# Tuning a minibinder against a bacterial toxin

The target is a bacterial toxin, or possibly one domain of it.

Target sequence: MLDFEEVINADFECSEEKNDWLKRTRRLSFEGAVRHIRQREILDADDHPNQERYPGQVMIVVNIENYAHLVPAVKTGSGYFLKTVIPSRKATRDYLR

Starting binder sequence: GRPLSPRELAEEVGDLRSYFRDDFRYLRESGREGRRREVDMMERAFNEYLDEFLRRHARRNPEERNEEFREEFWDLFLVVINLIDDFLEEDDE

Backbone model:
Amino acid sequence: MLDFEEVINADFECSEEKNDWLKRTRRLSFEGAVRHIRQREILDADDHPNQERYPGQVMIVVNIENYAHLVPAVKTGSGYFLKTVIPSRKATRDYLR
Amino acid sequence: GRPLSPRELAEEVGDLRSYFRDDFRYLRESGREGRRREVDMMERAFNEYLDEFLRRHARRNPEERNEEFREEFWDLFLVVINLIDDFLEEDDE
Repeated sequence: MLDFEEVINADFECSEEKNDWLKRTRRLSFEGAVRHIRQREILDADDHPNQERYPGQVMIVVNIENYAHLVPAVKTGSGYFLKTVIPSRKATRDYLR
Repeated sequence: GRPLSPRELAEEVGDLRSYFRDDFRYLRESGREGRRREVDMMERAFNEYLDEFLRRHARRNPEERNEEFREEFWDLFLVVINLIDDFLEEDDE
């Protein structure tokens, strides 16, 4: 389990191209996900259990409008590079039900 | 979380298939024309991976699936994310 305060205050990076795609196809954005993280809507944050195979890989779970979203990310120097934002039925059930 | 029933597991995998189908469509439409077959092979490989995951876990005792399931379920995301990232990096040459 990662320290939520560290994640809430972290620097976040992302692909601008992926961000534009999220806006067009899912009506989501990395800046929206980050805004919810900073507002303490974080539900969970864990390292991938196999750090040998996936070094630095983490999963951030964030509440966006009463629905849990998965934010896979990779640790950077002082923060995280965000890979995508995916709504999750299972996470909504597990964290918000 | 609690263990997923076989039906719930199929629903989660179905959601994942659907979300990344959109990603593959985007790659197919926005990439170089000569790479569309490559994207088709990637989507096929991903769907086969999902089918294998379902086949392996739907027949197991749900209690035995908790730890292995979490790691392998997370891997479903990473496999497709890494494939997409590699594809985009090659396309940026």

All structures and outcomes described here come from computation, and no affinity has been measured.

## 1. L88->V

The binder mutation L88->V is predicted to weaken binding relative to the starting design. Leucine 88, on helix 3, only grazes target E17. With the shorter valine the binder cannot be placed reliably on the toxin, a change that so light a contact does not explain. The starting design remains the current lead.

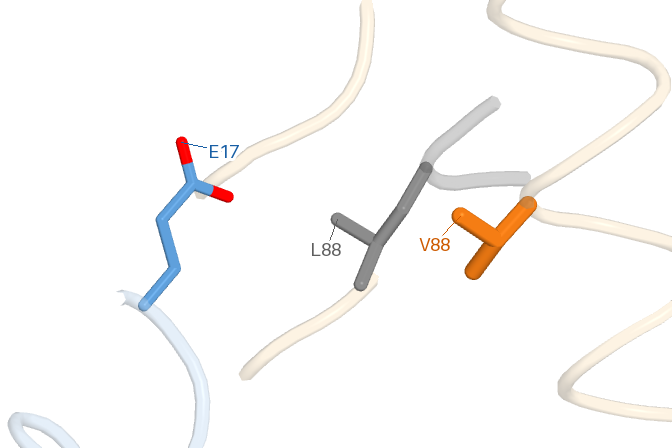
L88->V beside target E17, with the old side chain in gray, the new one in orange and target residues in blue. Each close-up shows one of several predicted models, with close polar atoms joined by dashes; the text follows the consensus of the predictions, so the two can differ.

## 2. D92->A

Predicted affinity decreases with D92->A. This aspartate near the end of the binder's helix 3 lies close to target E17, so removing its negative charge might be expected to relieve repulsion. Yet the mutant has no dependable modelled position on the target, leaving the cause unclear. Alanine is not kept.

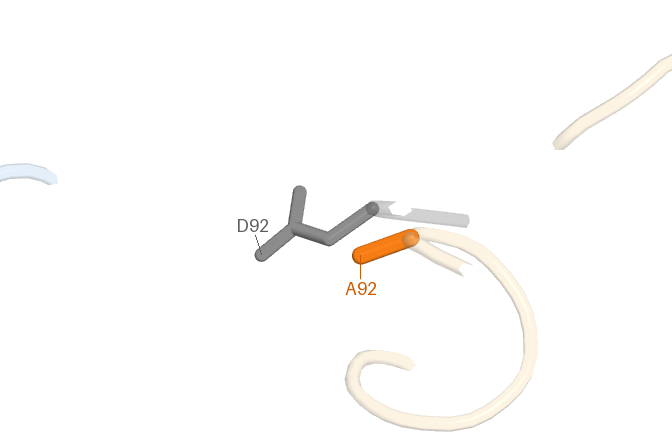
D92->A, with no target residue near enough to be drawn.

## 3. I81->T

I81->T is predicted to be deleterious in the starting design. Binder I81, on helix 3, rests against target P72 and K83. Threonine is smaller and more polar, and this interface may be unable to spare the hydrophobic contact, although the mutant's placement is too uncertain to confirm that. The current lead is unchanged.

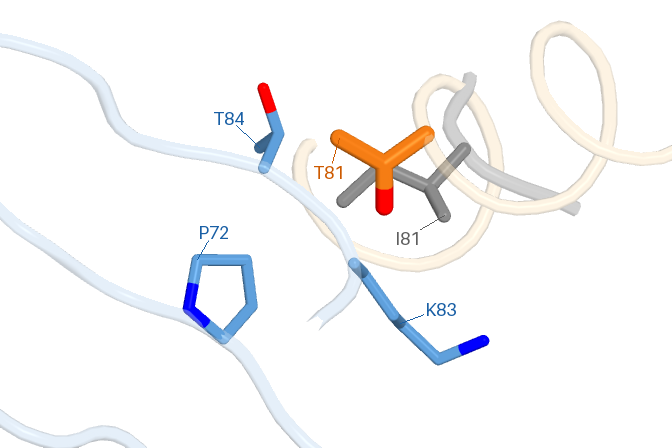
I81->T with target P72, K83 and T84.

## 4. Y26->L/L78->F

The double mutant Y26->L/L78->F is predicted to bind much more tightly and becomes the current lead. On the binder's helix 1, Y26 hydrogen-bonds to target E17 and lies against W21. Leucine gives up that bond, keeps W21 and adds target T25. On helix 3, L78 meets target H48, Y54 and Q57, and the larger phenylalanine extends this contact to M59 and P72.

Elsewhere, binder R32 forms a salt bridge with target E17, and binder F73 settles against target K90. Fuller hydrophobic packing is a plausible source of the gain, but this mutant cannot divide the credit between its mutations.

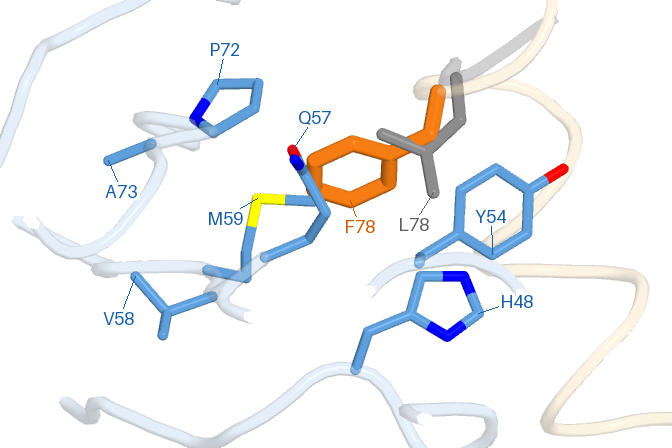
L78->F among target H48, Y54, Q57, V58, M59, P72 and A73.

## 5. E12->Y

With E12->Y, predicted binding is reduced. Binder E12, on helix 1, lies against target K90 and hydrogen-bonds to its backbone. Tyrosine preserves the packing but not the bond, and binder F78 also loses touch with target M59. A carboxylate probably suits this backbone site better than a bulky ring, and the current lead keeps E12.

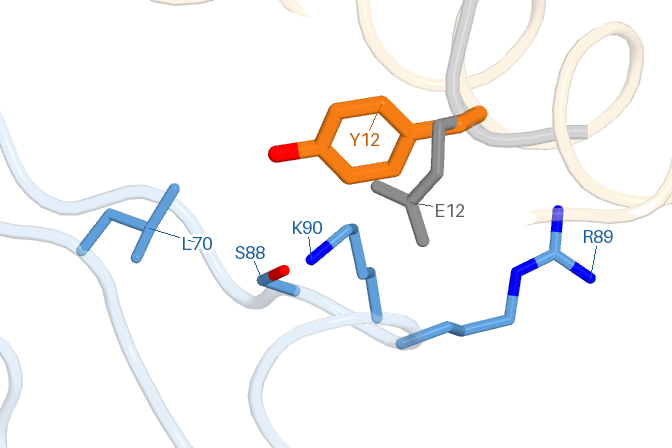
E12->Y near target L70, S88, R89 and K90.

## 6. I81->T

Made in the current lead, I81->T increases predicted affinity and is carried forward. Isoleucine here touches target P72, K83 and T84, while threonine retains K83 and T84 only. Along helix 1, binder E12, L16 and D22 gain contacts with target R89, I86 and T25, respectively, though binder D23 loses its salt bridge to target K18.

This is the mutation that was unfavorable in mutant 3. One reading is that binder F78 now covers target P72, freeing position 81 to be smaller and more polar. A mutation's effect can depend on its neighbors, so it can be worth testing again once they change.

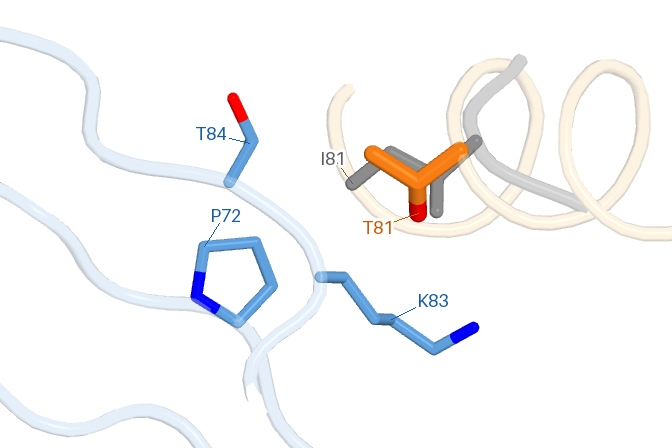
I81->T alongside target P72, K83 and T84.

## 7. E12->Y

In the updated lead, E12->Y is predicted to bind far more weakly. Tyrosine matches glutamate's packing against target R89 and K90 but again lacks the hydrogen bond to the K90 backbone. Contacts shift elsewhere too: binder Y19 gains a bond to the backbone of target V85, while binder E11 loses its salt bridge to target R89. The K90 bond is missing in both backgrounds, which suggests that it matters. Glutamate stays.

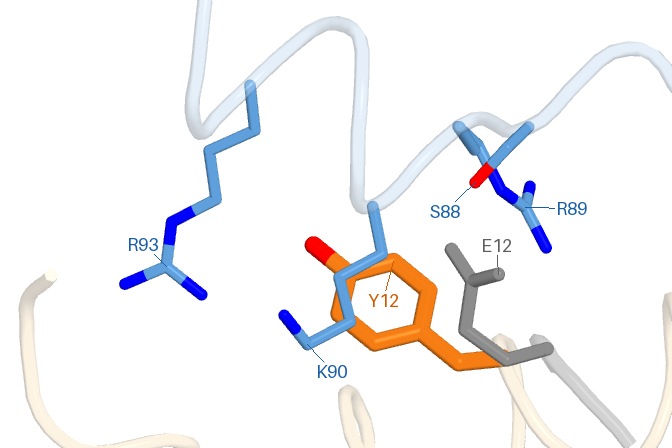
E12->Y with target S88, R89, K90 and R93.

## 8. W74->M

W74->M is predicted to be beneficial, and this mutant becomes the current lead. The tryptophan on the binder's helix 3 contacts target D46, H48, P49 and M59. Methionine keeps all of these except D46. Meanwhile, binder Y19 gains hydrogen bonds to target T84 and the V85 backbone and packs against V85, although a few contacts, including binder D22 with target T25, disappear.

A slim, flexible side chain may fill this site while letting the helices seat more comfortably than a rigid indole does.

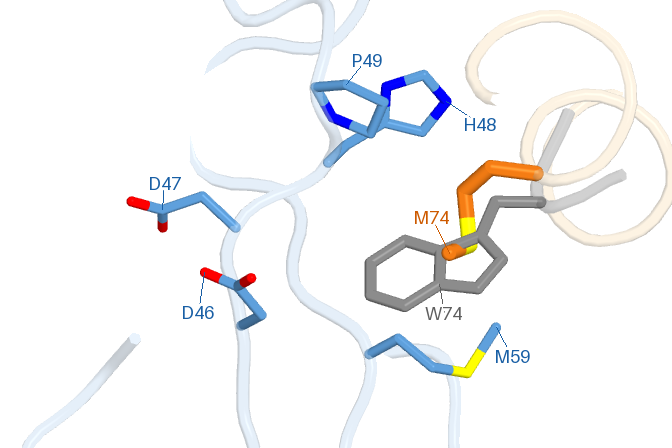
W74->M among target D46, D47, H48, P49 and M59.

## 9. F73->V

Predicted affinity falls sharply with F73->V. Binder F73, on helix 3, leans on target K90, whose long hydrocarbon stem offers a surface for a ring. Valine makes no lasting target contact, probably because it is too short. Binder F69 picks up K90 instead, but binder F20 comes away from target I86 and binder D23 from target W21. The current lead retains F73.

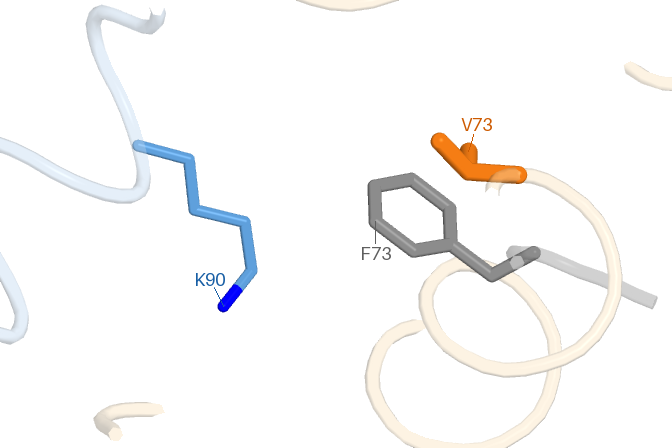
F73->V next to target K90.

## 10. L88->V

Applied to the current lead, L88->V is predicted to be strongly deleterious. Binder L88 now rests on target K18, and valine has no persistent partner on the toxin. Nearby binder I84 also loses target K18 and W21. Valine is shorter and branches closer to the backbone, which is less favorable in a helix, so both reach and helix stability may suffer. Leucine is kept.

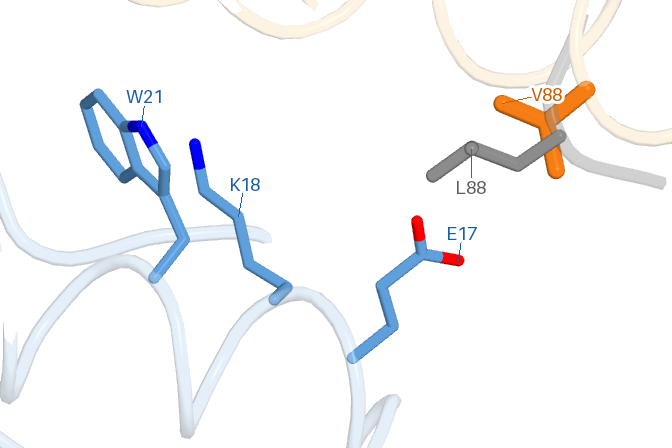
L88->V near target E17, K18 and W21.

## 11. E8->D

The E8->D mutant is predicted to bind more weakly. Binder E8, early in helix 1, forms a salt bridge with target R93, whereas aspartate only brushes that arginine. Binder D22 also loses its salt bridge to target R26, and new contacts with target R89 apparently do not compensate. Since the charge is the same, side-chain length is the likely issue. The current lead stands.

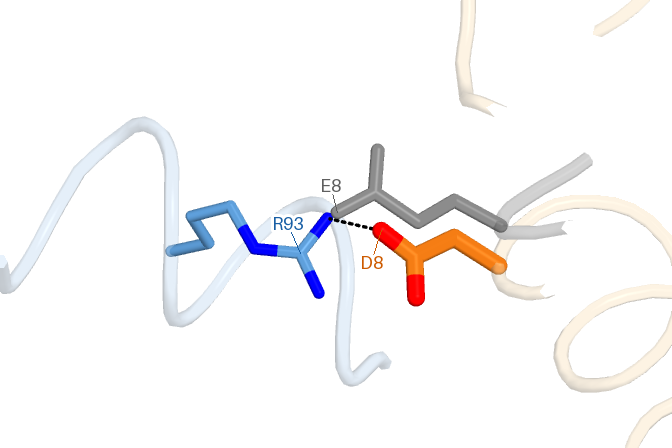
E8->D beside target R93.

## 12. F78->L

Reverting with F78->L greatly reduces predicted binding. Binder F78 spans target H48, Y54, Q57, V58, M59 and P72, and with leucine no trustworthy arrangement of the complex emerges. This isolates one mutation from mutant 4 and supports the value of the ring, at least now that binder positions 74 and 81 are smaller. It does not reveal what L26 contributes. F78 stays.

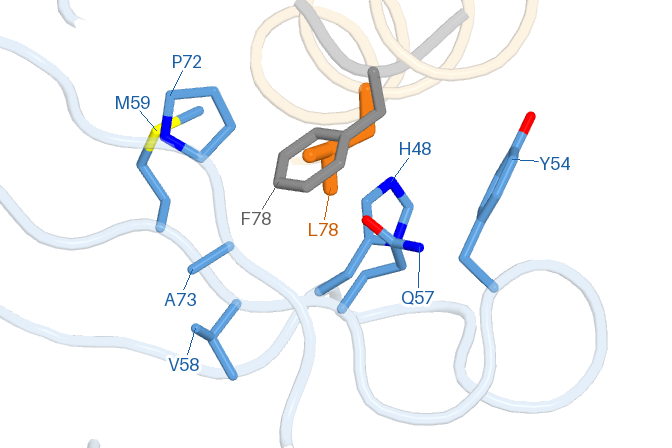
F78->L surrounded by target H48, Y54, Q57, V58, M59, P72 and A73.

## 13. R70->D

R70->D is predicted to be essentially neutral. Binder R70, on helix 3, has only a glancing contact with target P49, and aspartate has no consistent one, which may be why a charge reversal is tolerated. Binder Y19 also loses hydrogen bonds to target R26, T84 and V85, so those bonds may not be decisive. The current lead keeps arginine.

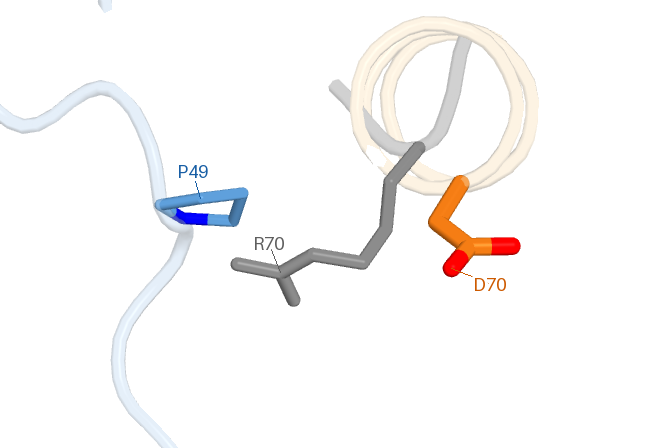
R70->D near target P49.

## 14. L88->I

L88->I brings a large decrease in predicted affinity. Isoleucine touches target E17 in place of leucine's partner, K18, and binder I84 loses target K18 as well. Because the two side chains are the same size, shape looks more important than bulk. Like valine, isoleucine branches at the beta carbon, which may suit this end of helix 3 poorly. The mutation is dropped.

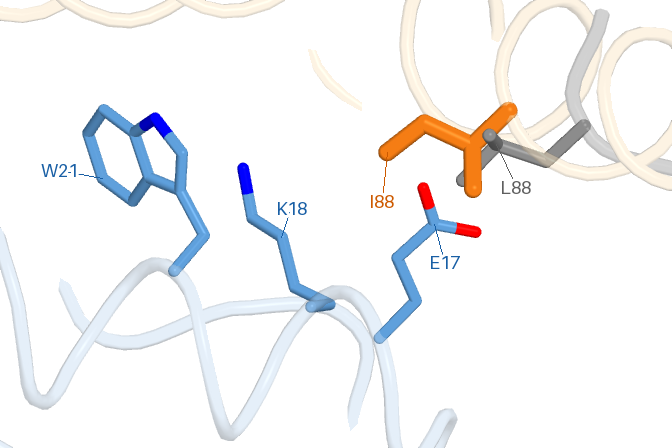
L88->I with target E17, K18 and W21.

## 15. R25->F

Predicted binding is much reduced by R25->F. Binder R25, on helix 1, just skims target T25, and phenylalanine finds no stable contact. Binder Y19, D23 and I84 lose packing against target V85, W21 and K18, respectively. The arginine's own contact does not account for so large an effect, which may be indirect. The current lead is retained.

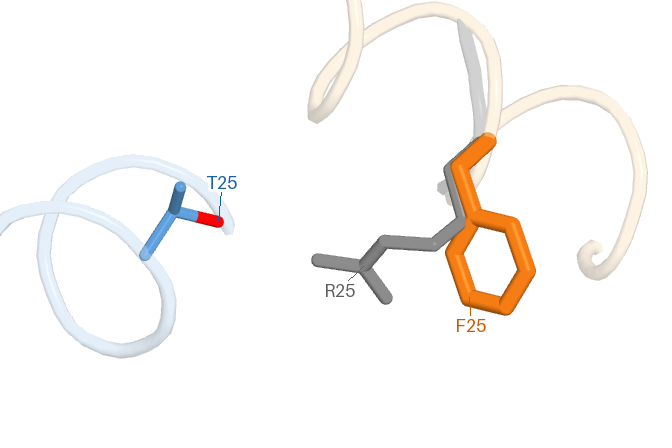
R25->F beside target T25.

## 16. D75->Y

With D75->Y, the binder is predicted to bind much more weakly. Binder D75, on helix 3, hydrogen-bonds to target H48 and sits against Y54. Tyrosine removes the carboxylate and may crowd this loop of the toxin, but the mutant complex is too poorly defined to tell. Aspartate is kept.

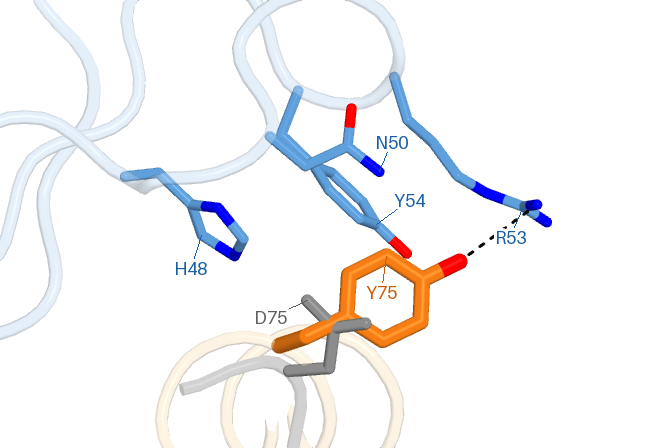
D75->Y among target H48, N50, R53 and Y54.

## The final design

The best design is mutant 8, which carries Y26->L/W74->M/L78->F/I81->T. Its interface is modelled with confidence, and it is predicted to bind much more tightly than the starting design.

Final binder sequence: GRPLSPRELAEEVGDLRSYFRDDFRLLRESGREGRRREVDMMERAFNEYLDEFLRRHARRNPEERNEEFREEFMDLFFVVTNLIDDFLEEDDE

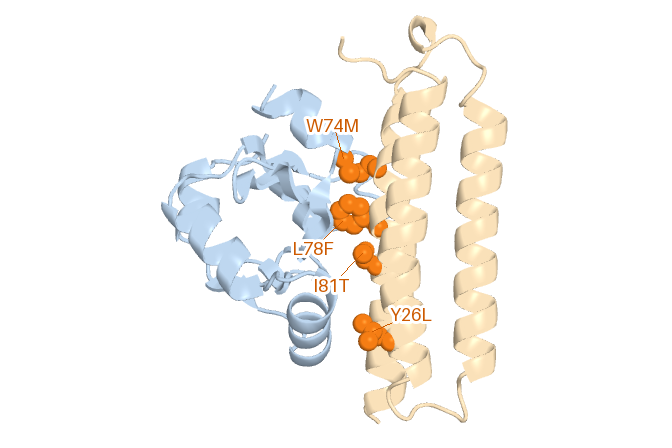
The whole final complex, with the target in pale blue, the binder in pale orange and side chains that differ from the start as orange spheres.

## What this target wants from a binder

The predictions favor a well-fitted hydrophobic center on helix 3. Binder position 78 needs phenylalanine's reach across target H48, Y54, M59 and P72. With that ring present, flexible methionine at 74 and small threonine at 81 do better than the bulkier originals. Binder F73 against target K90 and L88 against target K18 complete this face. On helix 1, binder L16, Y19 and F20 cover target I86, and L26 and L27 cover target W21, though none of these was tested alone.

Around that packing, the predictions favor acidic side chains: binder E8 reaching target R93, E12 bonding to the target's K90 backbone and D75 bonding to target H48. Binder E11 and D15 also pair with target R89.

The changes to avoid are tyrosine at binder positions 12 and 75, shorter side chains at 8, 73 and 78, beta-branched ones at 88, and phenylalanine at 25. A faint contact is no guarantee that a position is free to change: binder R70 tolerates a charge reversal, while the replacements tried at R25 and L88 lower predicted affinity.